Fitting an antibody to a bacterial monooxygenase

How can a binder cover exposed methionines while satisfying the charges and backbone groups around them? That is the chemical problem posed by this site on an antibiotic biosynthesis monooxygenase from Gammaproteobacteria. All structures here are computer models, and binding effects are predicted from them, not measured.

Target: MSYQLIVQFKVKDGKADQFVEIMQNAKSRIAEAPGCQGVEVLLSADNPNKVVLSEVWETTELHDQYAAKMRESGSMDQMATFLDGMPESEIFEIK

Starting antibody Fv: VH: EVQLVESGGNLVQPGGSLRLSCEVSGFTISSSFMSWVRQAPGQGLEWLSIIIAPDESYYAESVKDRFTISRPDSKNTLYLQMNSLRAEDTGTYFCARVDSWSFAGLDVWGQGTTVTVSS VL: DIQMTQSPSSLSASVGDRVTITCQASQDVSQNLNWYQQKPGKAPKLLIYGATRLATGVSSKFSGSGSGTHFTLTISSLQPEDIATYYCQQRKTFPMSFGGGTKVEIK

This is the structural model for those sequences.
Amino acid sequence: MSYQLIVQFKVKDGKADQFVEIMQNAKSRIAEAPGCQGVEVLLSADNPNKVVLSEVWETTELHDQYAAKMRESGSMDQMATFLDGMPESEIFEIK
Amino acid sequence: EVQLVESGGNLVQPGGSLRLSCEVSGFTISSSFMSWVRQAPGQGLEWLSIIIAPDESYYAESVKDRFTISRPDSKNTLYLQMNSLRAEDTGTYFCARVDSWSFAGLDVWGQGTTVTVSS
Amino acid sequence: DIQMTQSPSSLSASVGDRVTITCQASQDVSQNLNWYQQKPGKAPKLLIYGATRLATGVSSKFSGSGSGTHFTLTISSLQPEDIATYYCQQRKTFPMSFGGGTKVEIK
Repeated sequence: MSYQLIVQFKVKDGKADQFVEIMQNAKSRIAEAPGCQGVEVLLSADNPNKVVLSEVWETTELHDQYAAKMRESGSMDQMATFLDGMPESEIFEIK
Repeated sequence: EVQLVESGGNLVQPGGSLRLSCEVSGFTISSSFMSWVRQAPGQGLEWLSIIIAPDESYYAESVKDRFTISRPDSKNTLYLQMNSLRAEDTGTYFCARVDSWSFAGLDVWGQGTTVTVSS
Repeated sequence: DIQMTQSPSSLSASVGDRVTITCQASQDVSQNLNWYQQKPGKAPKLLIYGATRLATGVSSKFSGSGSGTHFTLTISSLQPEDIATYYCQQRKTFPMSFGGGTKVEIK
């Protein structure tokens, strides 16, 4: 049974292309994590300031382990300067 | 174990200044956004400020231009510099984490430090 | 700024009662709404985020509903340990304003 995490970012006007490049680098790191089964970076076709990171995880526990590792040593500083509000997330069970 | 510990609350005269500290353990402070919230005696919660990056912070209008939130790169500590203090700034000051990796709200809180502004 | 209005400001209910607290936003906040519990003399504790999602370690007797401008926190069966003040908070825009709180007591 797999899980899909959808993270939505609201990005400052005119910054979406730079933000997408940052997310492509994050995609590469996430894709190498134990339990990650896929990662995509999406730009909304209708909203140029909405970027989505879609992650597929074998278990929620493996995602939680990755998040804990990032809390200990990761930094949000580079990404955060592009944001125009708090990111939103939701996790789904893949049926 | 994730923990936030505030300090620096004190009795101070109107017009004075005070710096609050929030020591963080169990996570790297730059991995999260950090916020200050206060509560006047017998009153509700008032959001004051958030820092999302070293140069990116936001403030409630009631404290804008008087309070400065900061997070020095070399320390796992959040600060609130409070200048031009007024009687209405009296209350308990909480630091809180906004977890950027799970995107929960203010998911970890300190126990608060008390500031009293009185002649 | 987005103003958050809670009602009632206080309530008193019997052990075992279903309790409902409401929160109204002055502007649309979609699902960007959190609920907190604060027991006397204690720091607040996150209960619900994203309008409906339970925070880690929170009992399923708490549930959240709503979207846009109208939100509800429900306690399915009130117990003595639930005596607290409950706050909503919007996180769509800064300042991330709190509601005025709802004090819950047992009669």

H: and L: mark the binder's heavy and light chains, each numbered sequentially; unprefixed residues belong to the target. Each candidate is built on, and compared with, the best design so far, called the baseline.

Problem. In CDR-H3, H:Ser102 makes a backbone hydrogen bond to Ser89. Does H:S102T give better affinity?

Solution. No, predicted affinity is about equal, and the baseline stays. Threonine keeps the bond, which presumably depends little on an added methyl.

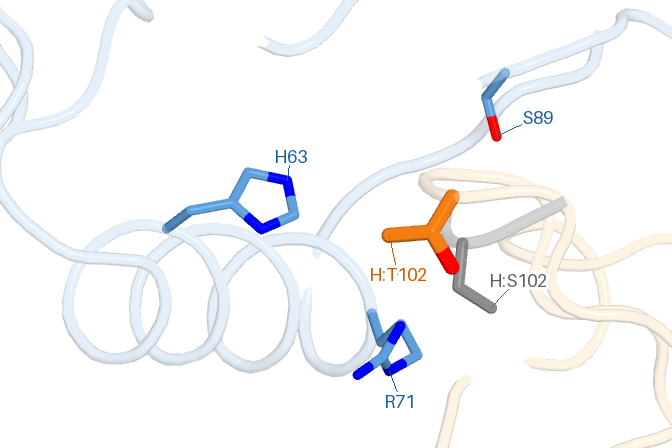
H:S102T near Ser89, with the old side chain gray, the new one orange and target residues blue. Throughout, dashed lines are the polar contacts of just the one model drawn; the text counts only contacts that most of the models share.

Problem. H:Phe33 covers Met76, Ala80 and Met86, while H:Ile52 meets Ala80. What does H:F33I + H:I52Y do to binding?

Solution. It greatly weakens predicted binding, leaving no reliable pose. Shrinking one hydrophobic side chain while enlarging the other may spoil the fit around Ala80.

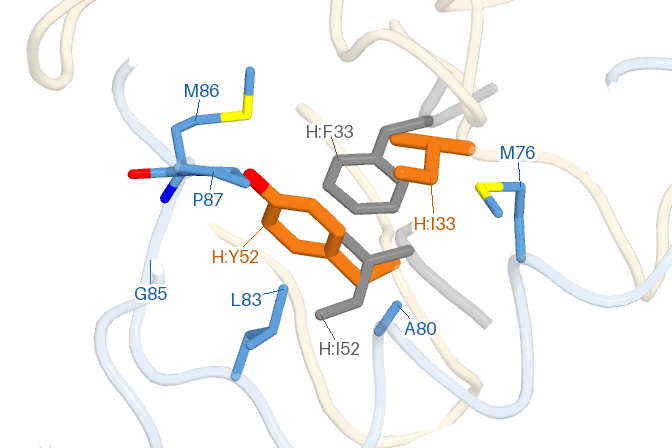
H:F33I + H:I52Y with Met76, Ala80 and Met86.

Problem. H:Val98 lies against Met86, and H:Ser102 bonds to Ser89. Does H:V98L + H:S102E improve binding?

Solution. No, predicted binding declines sharply, and the model cannot place the antibody with confidence. Leucine's different branching or a partly buried glutamate could be responsible.

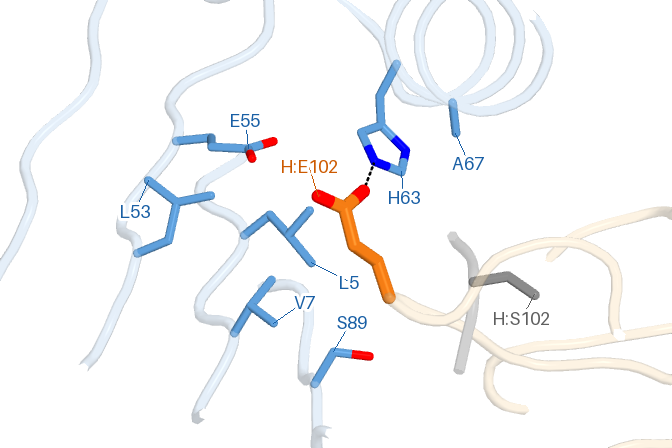
H:S102E with Val7, Glu55 and Ser89.

Problem. H:Ser100 rests against Met76. Is binding impaired by H:S100G?

Solution. Not at all; predicted binding is enhanced, and this becomes the baseline. Glycine only grazes Met76, so the gain may come from relieved crowding or a freer CDR-H3 backbone.

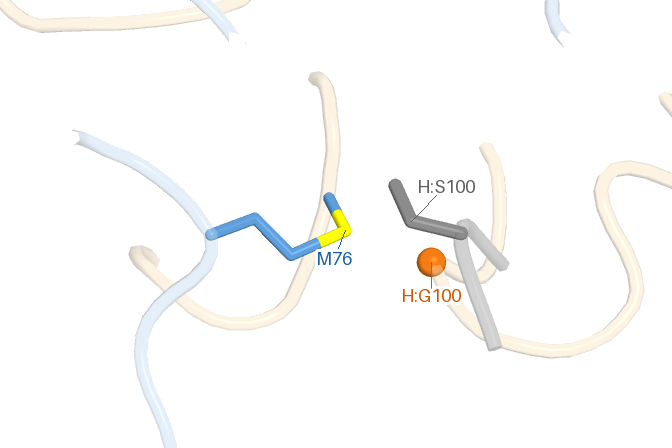
H:S100G beside Met76.

Problem. H:Pro54 touches Asp77, and H:Asp99 forms a salt bridge with Arg71. Would H:P54L + H:D99Y be an upgrade?

Solution. No, it is a large predicted downgrade, with no dependable pose. Tyrosine cannot replace the charge pairing, and losing proline may also loosen CDR-H2.

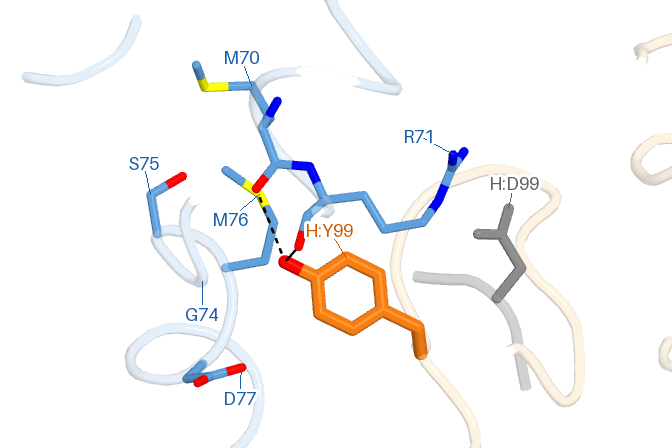
H:D99Y with Arg71 and Met76.

Problem. H:Ser30 touches Ser75 and bonds backbone to backbone with Met76; L:Lys92 skims Met86. Following H:S30T + L:K92E, how does the binder compare?

Solution. It is predicted to bind better, and both substitutions are kept. H:Thr30 adds a hydrogen bond to the Gly74 backbone, H:Thr28 settles against Glu72 and Ser73, and L:Glu92 just reaches Lys10. The new bond or the more complementary charge could explain the gain.

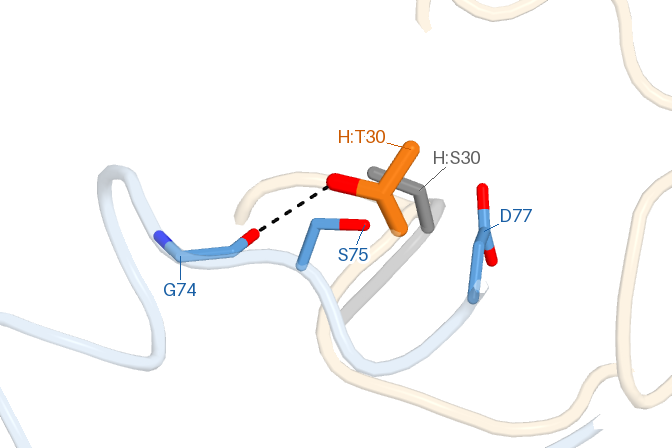
H:S30T with Gly74 and Ser75.

Problem. L:Arg91 brushes Met86, Pro87 and Glu88, whereas L:Thr93 has no lasting contact. Does L:R91Q + L:T93G give better affinity?

Solution. Yes, predicted affinity is better, and the pair joins the baseline. L:Gln91 nestles against Met86 as L:Met96 withdraws from it. A neutral side chain may suit that greasy surface, although glycine, still out of contact, could help the loop adjust.

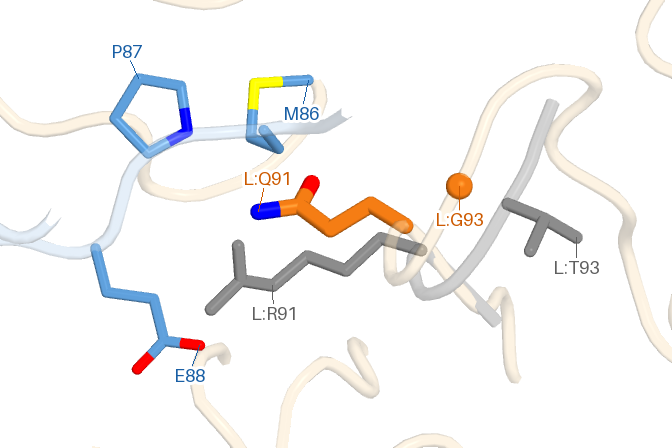
L:R91Q + L:T93G with Met86, Pro87 and Glu88.

Problem. In CDR-H1, H:Phe27 grazes Arg71, H:Thr28 bonds to its backbone, and H:Phe33 spans Met76, Ala80, Leu83 and Met86. What does H:F27L + H:T28Q + H:F33L do?

Solution. It weakens predicted binding. H:Leu27 still grazes Arg71, but H:Gln28 loses the backbone bond and H:Leu33 retains only Met86. These losses seem to outweigh a new bond from L:Ser30 to Glu88.

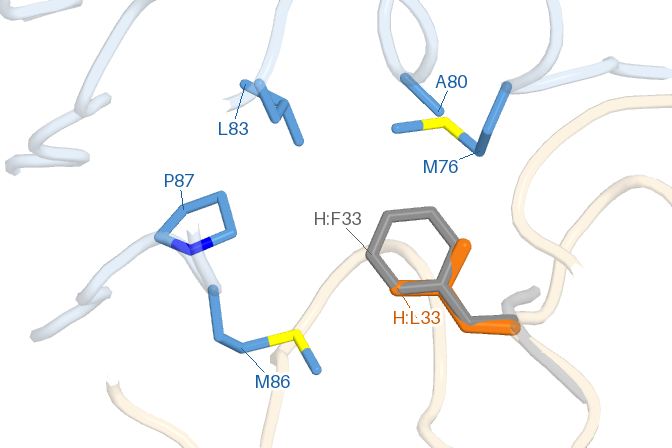
H:F33L with Met76, Ala80, Leu83 and Met86.

Problem. H:Phe103 sits against Met76, Met86 and Pro87. Does H:F103Y improve binding?

Solution. No, predicted binding is on a par, so phenylalanine stays. Tyrosine touches the same residues, suggesting that the ring does the work and the hydroxyl is merely tolerated.

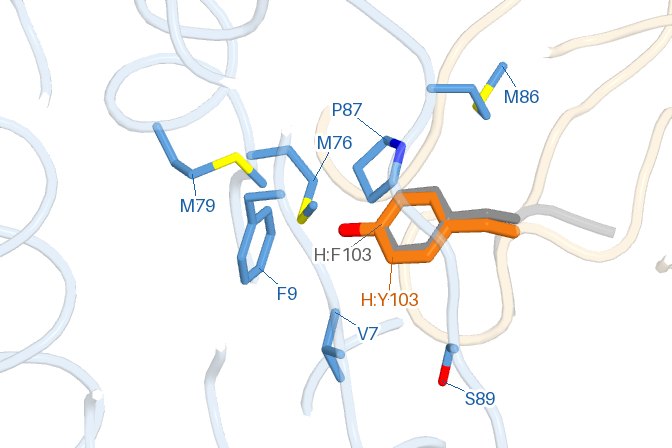
H:F103Y with Met76, Met86 and Pro87.

Problem. H:Thr28 and H:Thr30 grip the stretch from Arg71 to Met76, and H:Val98 touches Met86. Is binding impaired by H:T28N + H:T30S + H:V98I?

Solution. No, predicted binding is preserved, and the baseline stands. The backbone-to-backbone bonds survive, H:Asn28 takes over bonding to Gly74, and H:Ser30 bonds to Ser75. Small polar residues apparently share these jobs, while isoleucine, branched like valine, still meets Met86.

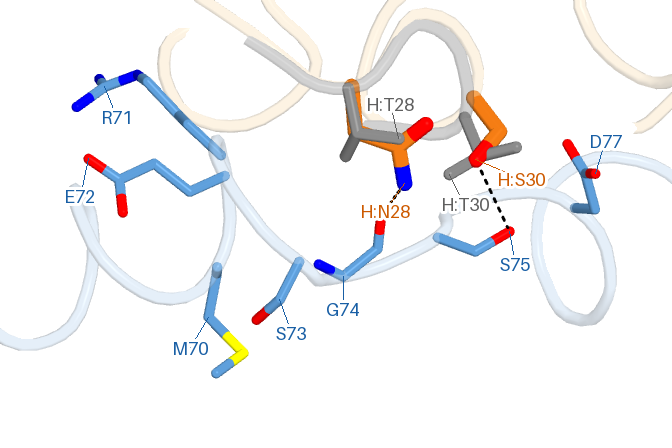
H:T28N + H:T30S with Arg71, Gly74 and Ser75.

Problem. H:Thr28 lies along Glu72 and Ser73, and H:Ala53 lightly touches Asp77, Ala80 and Thr81. Would H:T28F + H:A53K be an upgrade?

Solution. No, it is a steep predicted downgrade. H:Phe28 keeps the Arg71 backbone bond but loses Ser73. H:Lys53 presses on alanine's neighbours without forming a salt bridge, while H:Pro54 leaves Asp77 and H:Phe103 trades Met86 for Val7. The added bulk probably shifts the antibody.

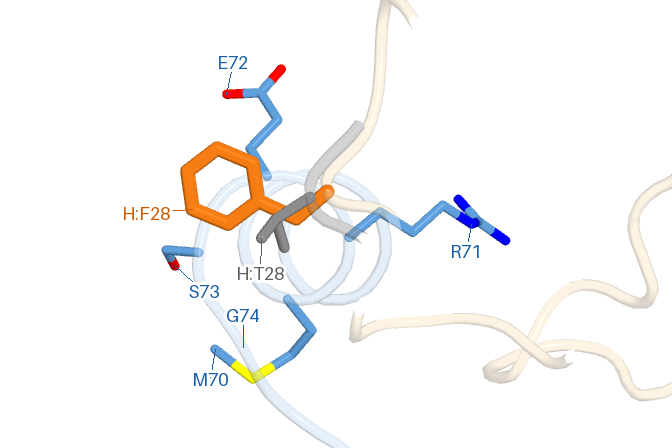
H:T28F with Arg71, Glu72 and Ser73.

Problem. H:Pro54 contacts Asp77, and H:Glu56 pairs with Lys12. Following H:P54T + H:E56F, how does the binder compare?

Solution. It is predicted to bind worse. H:Thr54 hydrogen-bonds to Asp77 and H:Phe56 reaches Thr81, but these contacts apparently cannot repay the lost salt bridge and proline's rigidity.

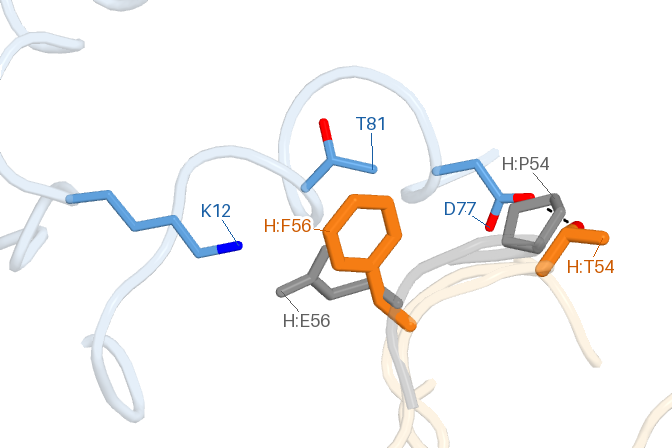
H:P54T + H:E56F with Lys12, Asp77 and Thr81.

Problem. H:Phe27 and H:Ile50 make only glancing contact with Arg71 and Met86, respectively. Does H:F27V + H:I50Q give better affinity?

Solution. No, predicted affinity is much poorer. H:Val27 leaves the target, and H:Gln50 still skims Met86. Contacts shift elsewhere, with H:Phe33 losing Leu83 and H:Phe103 losing Met86, so the original residues may support the binding loops from within.

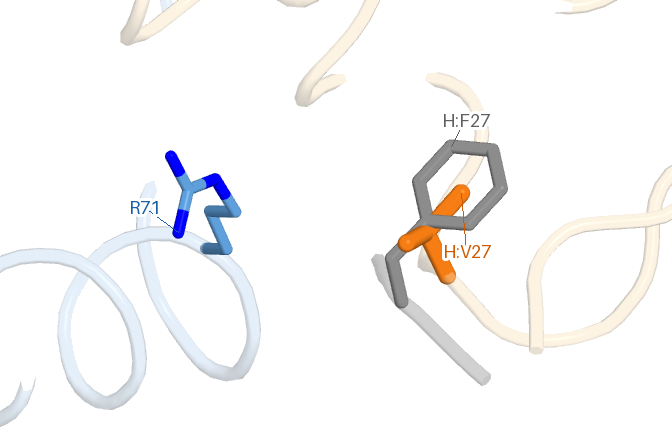
H:F27V near Arg71.

Problem. H:Ile52 meets Ala80, H:Gly100 grazes Met76, and H:Phe103 covers Met76, Met86 and Pro87. What does H:I52E + H:G100M + H:F103S do?

Solution. It severely weakens predicted binding, and no trustworthy pose emerges. Charge beside a hydrophobic patch, bulk in a tight spot and a missing ring are all plausible causes.

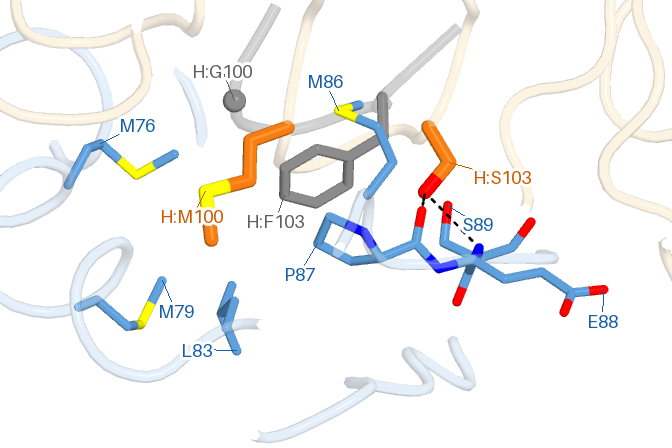
H:G100M + H:F103S with Met76, Met86 and Pro87.

Problem. H:Trp101 leans on Met70 and Arg71, L:Thr52 has no persistent contact, and L:Met96 brushes Met86. Does H:W101Y + L:T52S + L:M96L improve binding?

Solution. Yes, predicted binding improves, and all three enter the baseline. H:Tyr101 keeps only Arg71, L:Ser52 stays clear of the target, and L:Leu96 still brushes Met86. These contacts do not explain the gain.

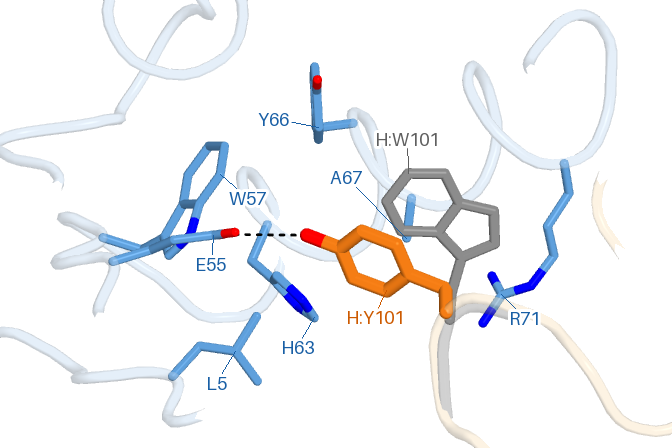
H:W101Y with Tyr66, Ala67 and Arg71.

Problem. H:Ala53 touches Asp77, H:Glu56 pairs with Lys12, and H:Val98 meets Met86. Is binding impaired by H:A53V + H:E56P + H:V98F?

Solution. Yes, predicted binding is heavily impaired, with no credible pose. Proline removes the charge that pairs with Lys12, and the larger residues may crowd Asp77 and Met86.

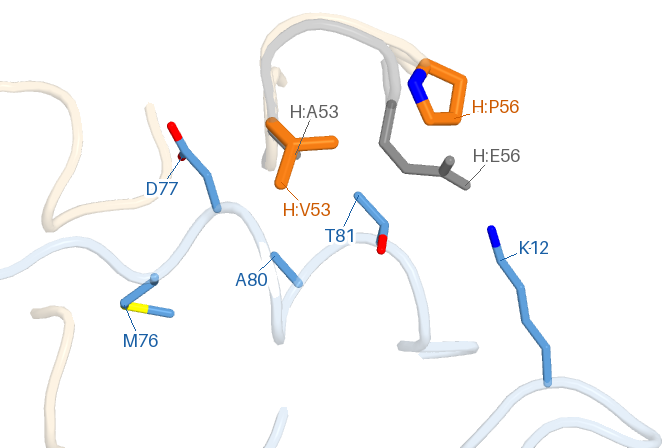
H:A53V + H:E56P laid onto the baseline pose, with Lys12, Asp77 and Ala80.

The best design carries H:S30T + H:S100G + H:W101Y + L:T52S + L:R91Q + L:K92E + L:T93G + L:M96L. It is predicted to bind far better than the start, with a confidently modelled interface.

Final antibody Fv: VH: EVQLVESGGNLVQPGGSLRLSCEVSGFTITSSFMSWVRQAPGQGLEWLSIIIAPDESYYAESVKDRFTISRPDSKNTLYLQMNSLRAEDTGTYFCARVDGYSFAGLDVWGQGTTVTVSS VL: DIQMTQSPSSLSASVGDRVTITCQASQDVSQNLNWYQQKPGKAPKLLIYGASRLATGVSSKFSGSGSGTHFTLTISSLQPEDIATYYCQQQEGFPLSFGGGTKVEIK

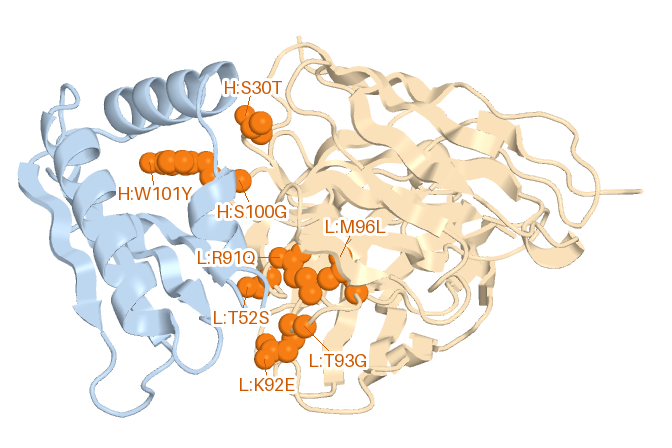
The final complex, with the target pale blue, the binder pale orange and side chains that differ from the start as orange spheres.

What does this target want? The predictions favor hydrophobic cover over Met76, Ala80 and Met86: aromatic rings at H:33 and H:103, isoleucine at H:52, and valine or isoleucine at H:98. Glycine suits H:100, and neutral glutamine at L:91 fits beside Met86. Small polar residues at H:28 and H:30 accommodate the backbone bonds to Arg71 and Met76.

Around this centre, the favored design pairs charges: H:Asp99 with Arg71, H:Glu56 with Lys12, framework H:Arg71 with Asp77, and L:Glu92, in the final model, with Lys10. H:Tyr101 also lies against Arg71.

The predictions discourage breaking charge pairs, shrinking H:Phe27 or the central rings, enlarging H:Ala53, replacing H:Pro54, and putting polar side chains at H:50 or H:52. These warnings come from combined substitutions, so each position's share remains uncertain.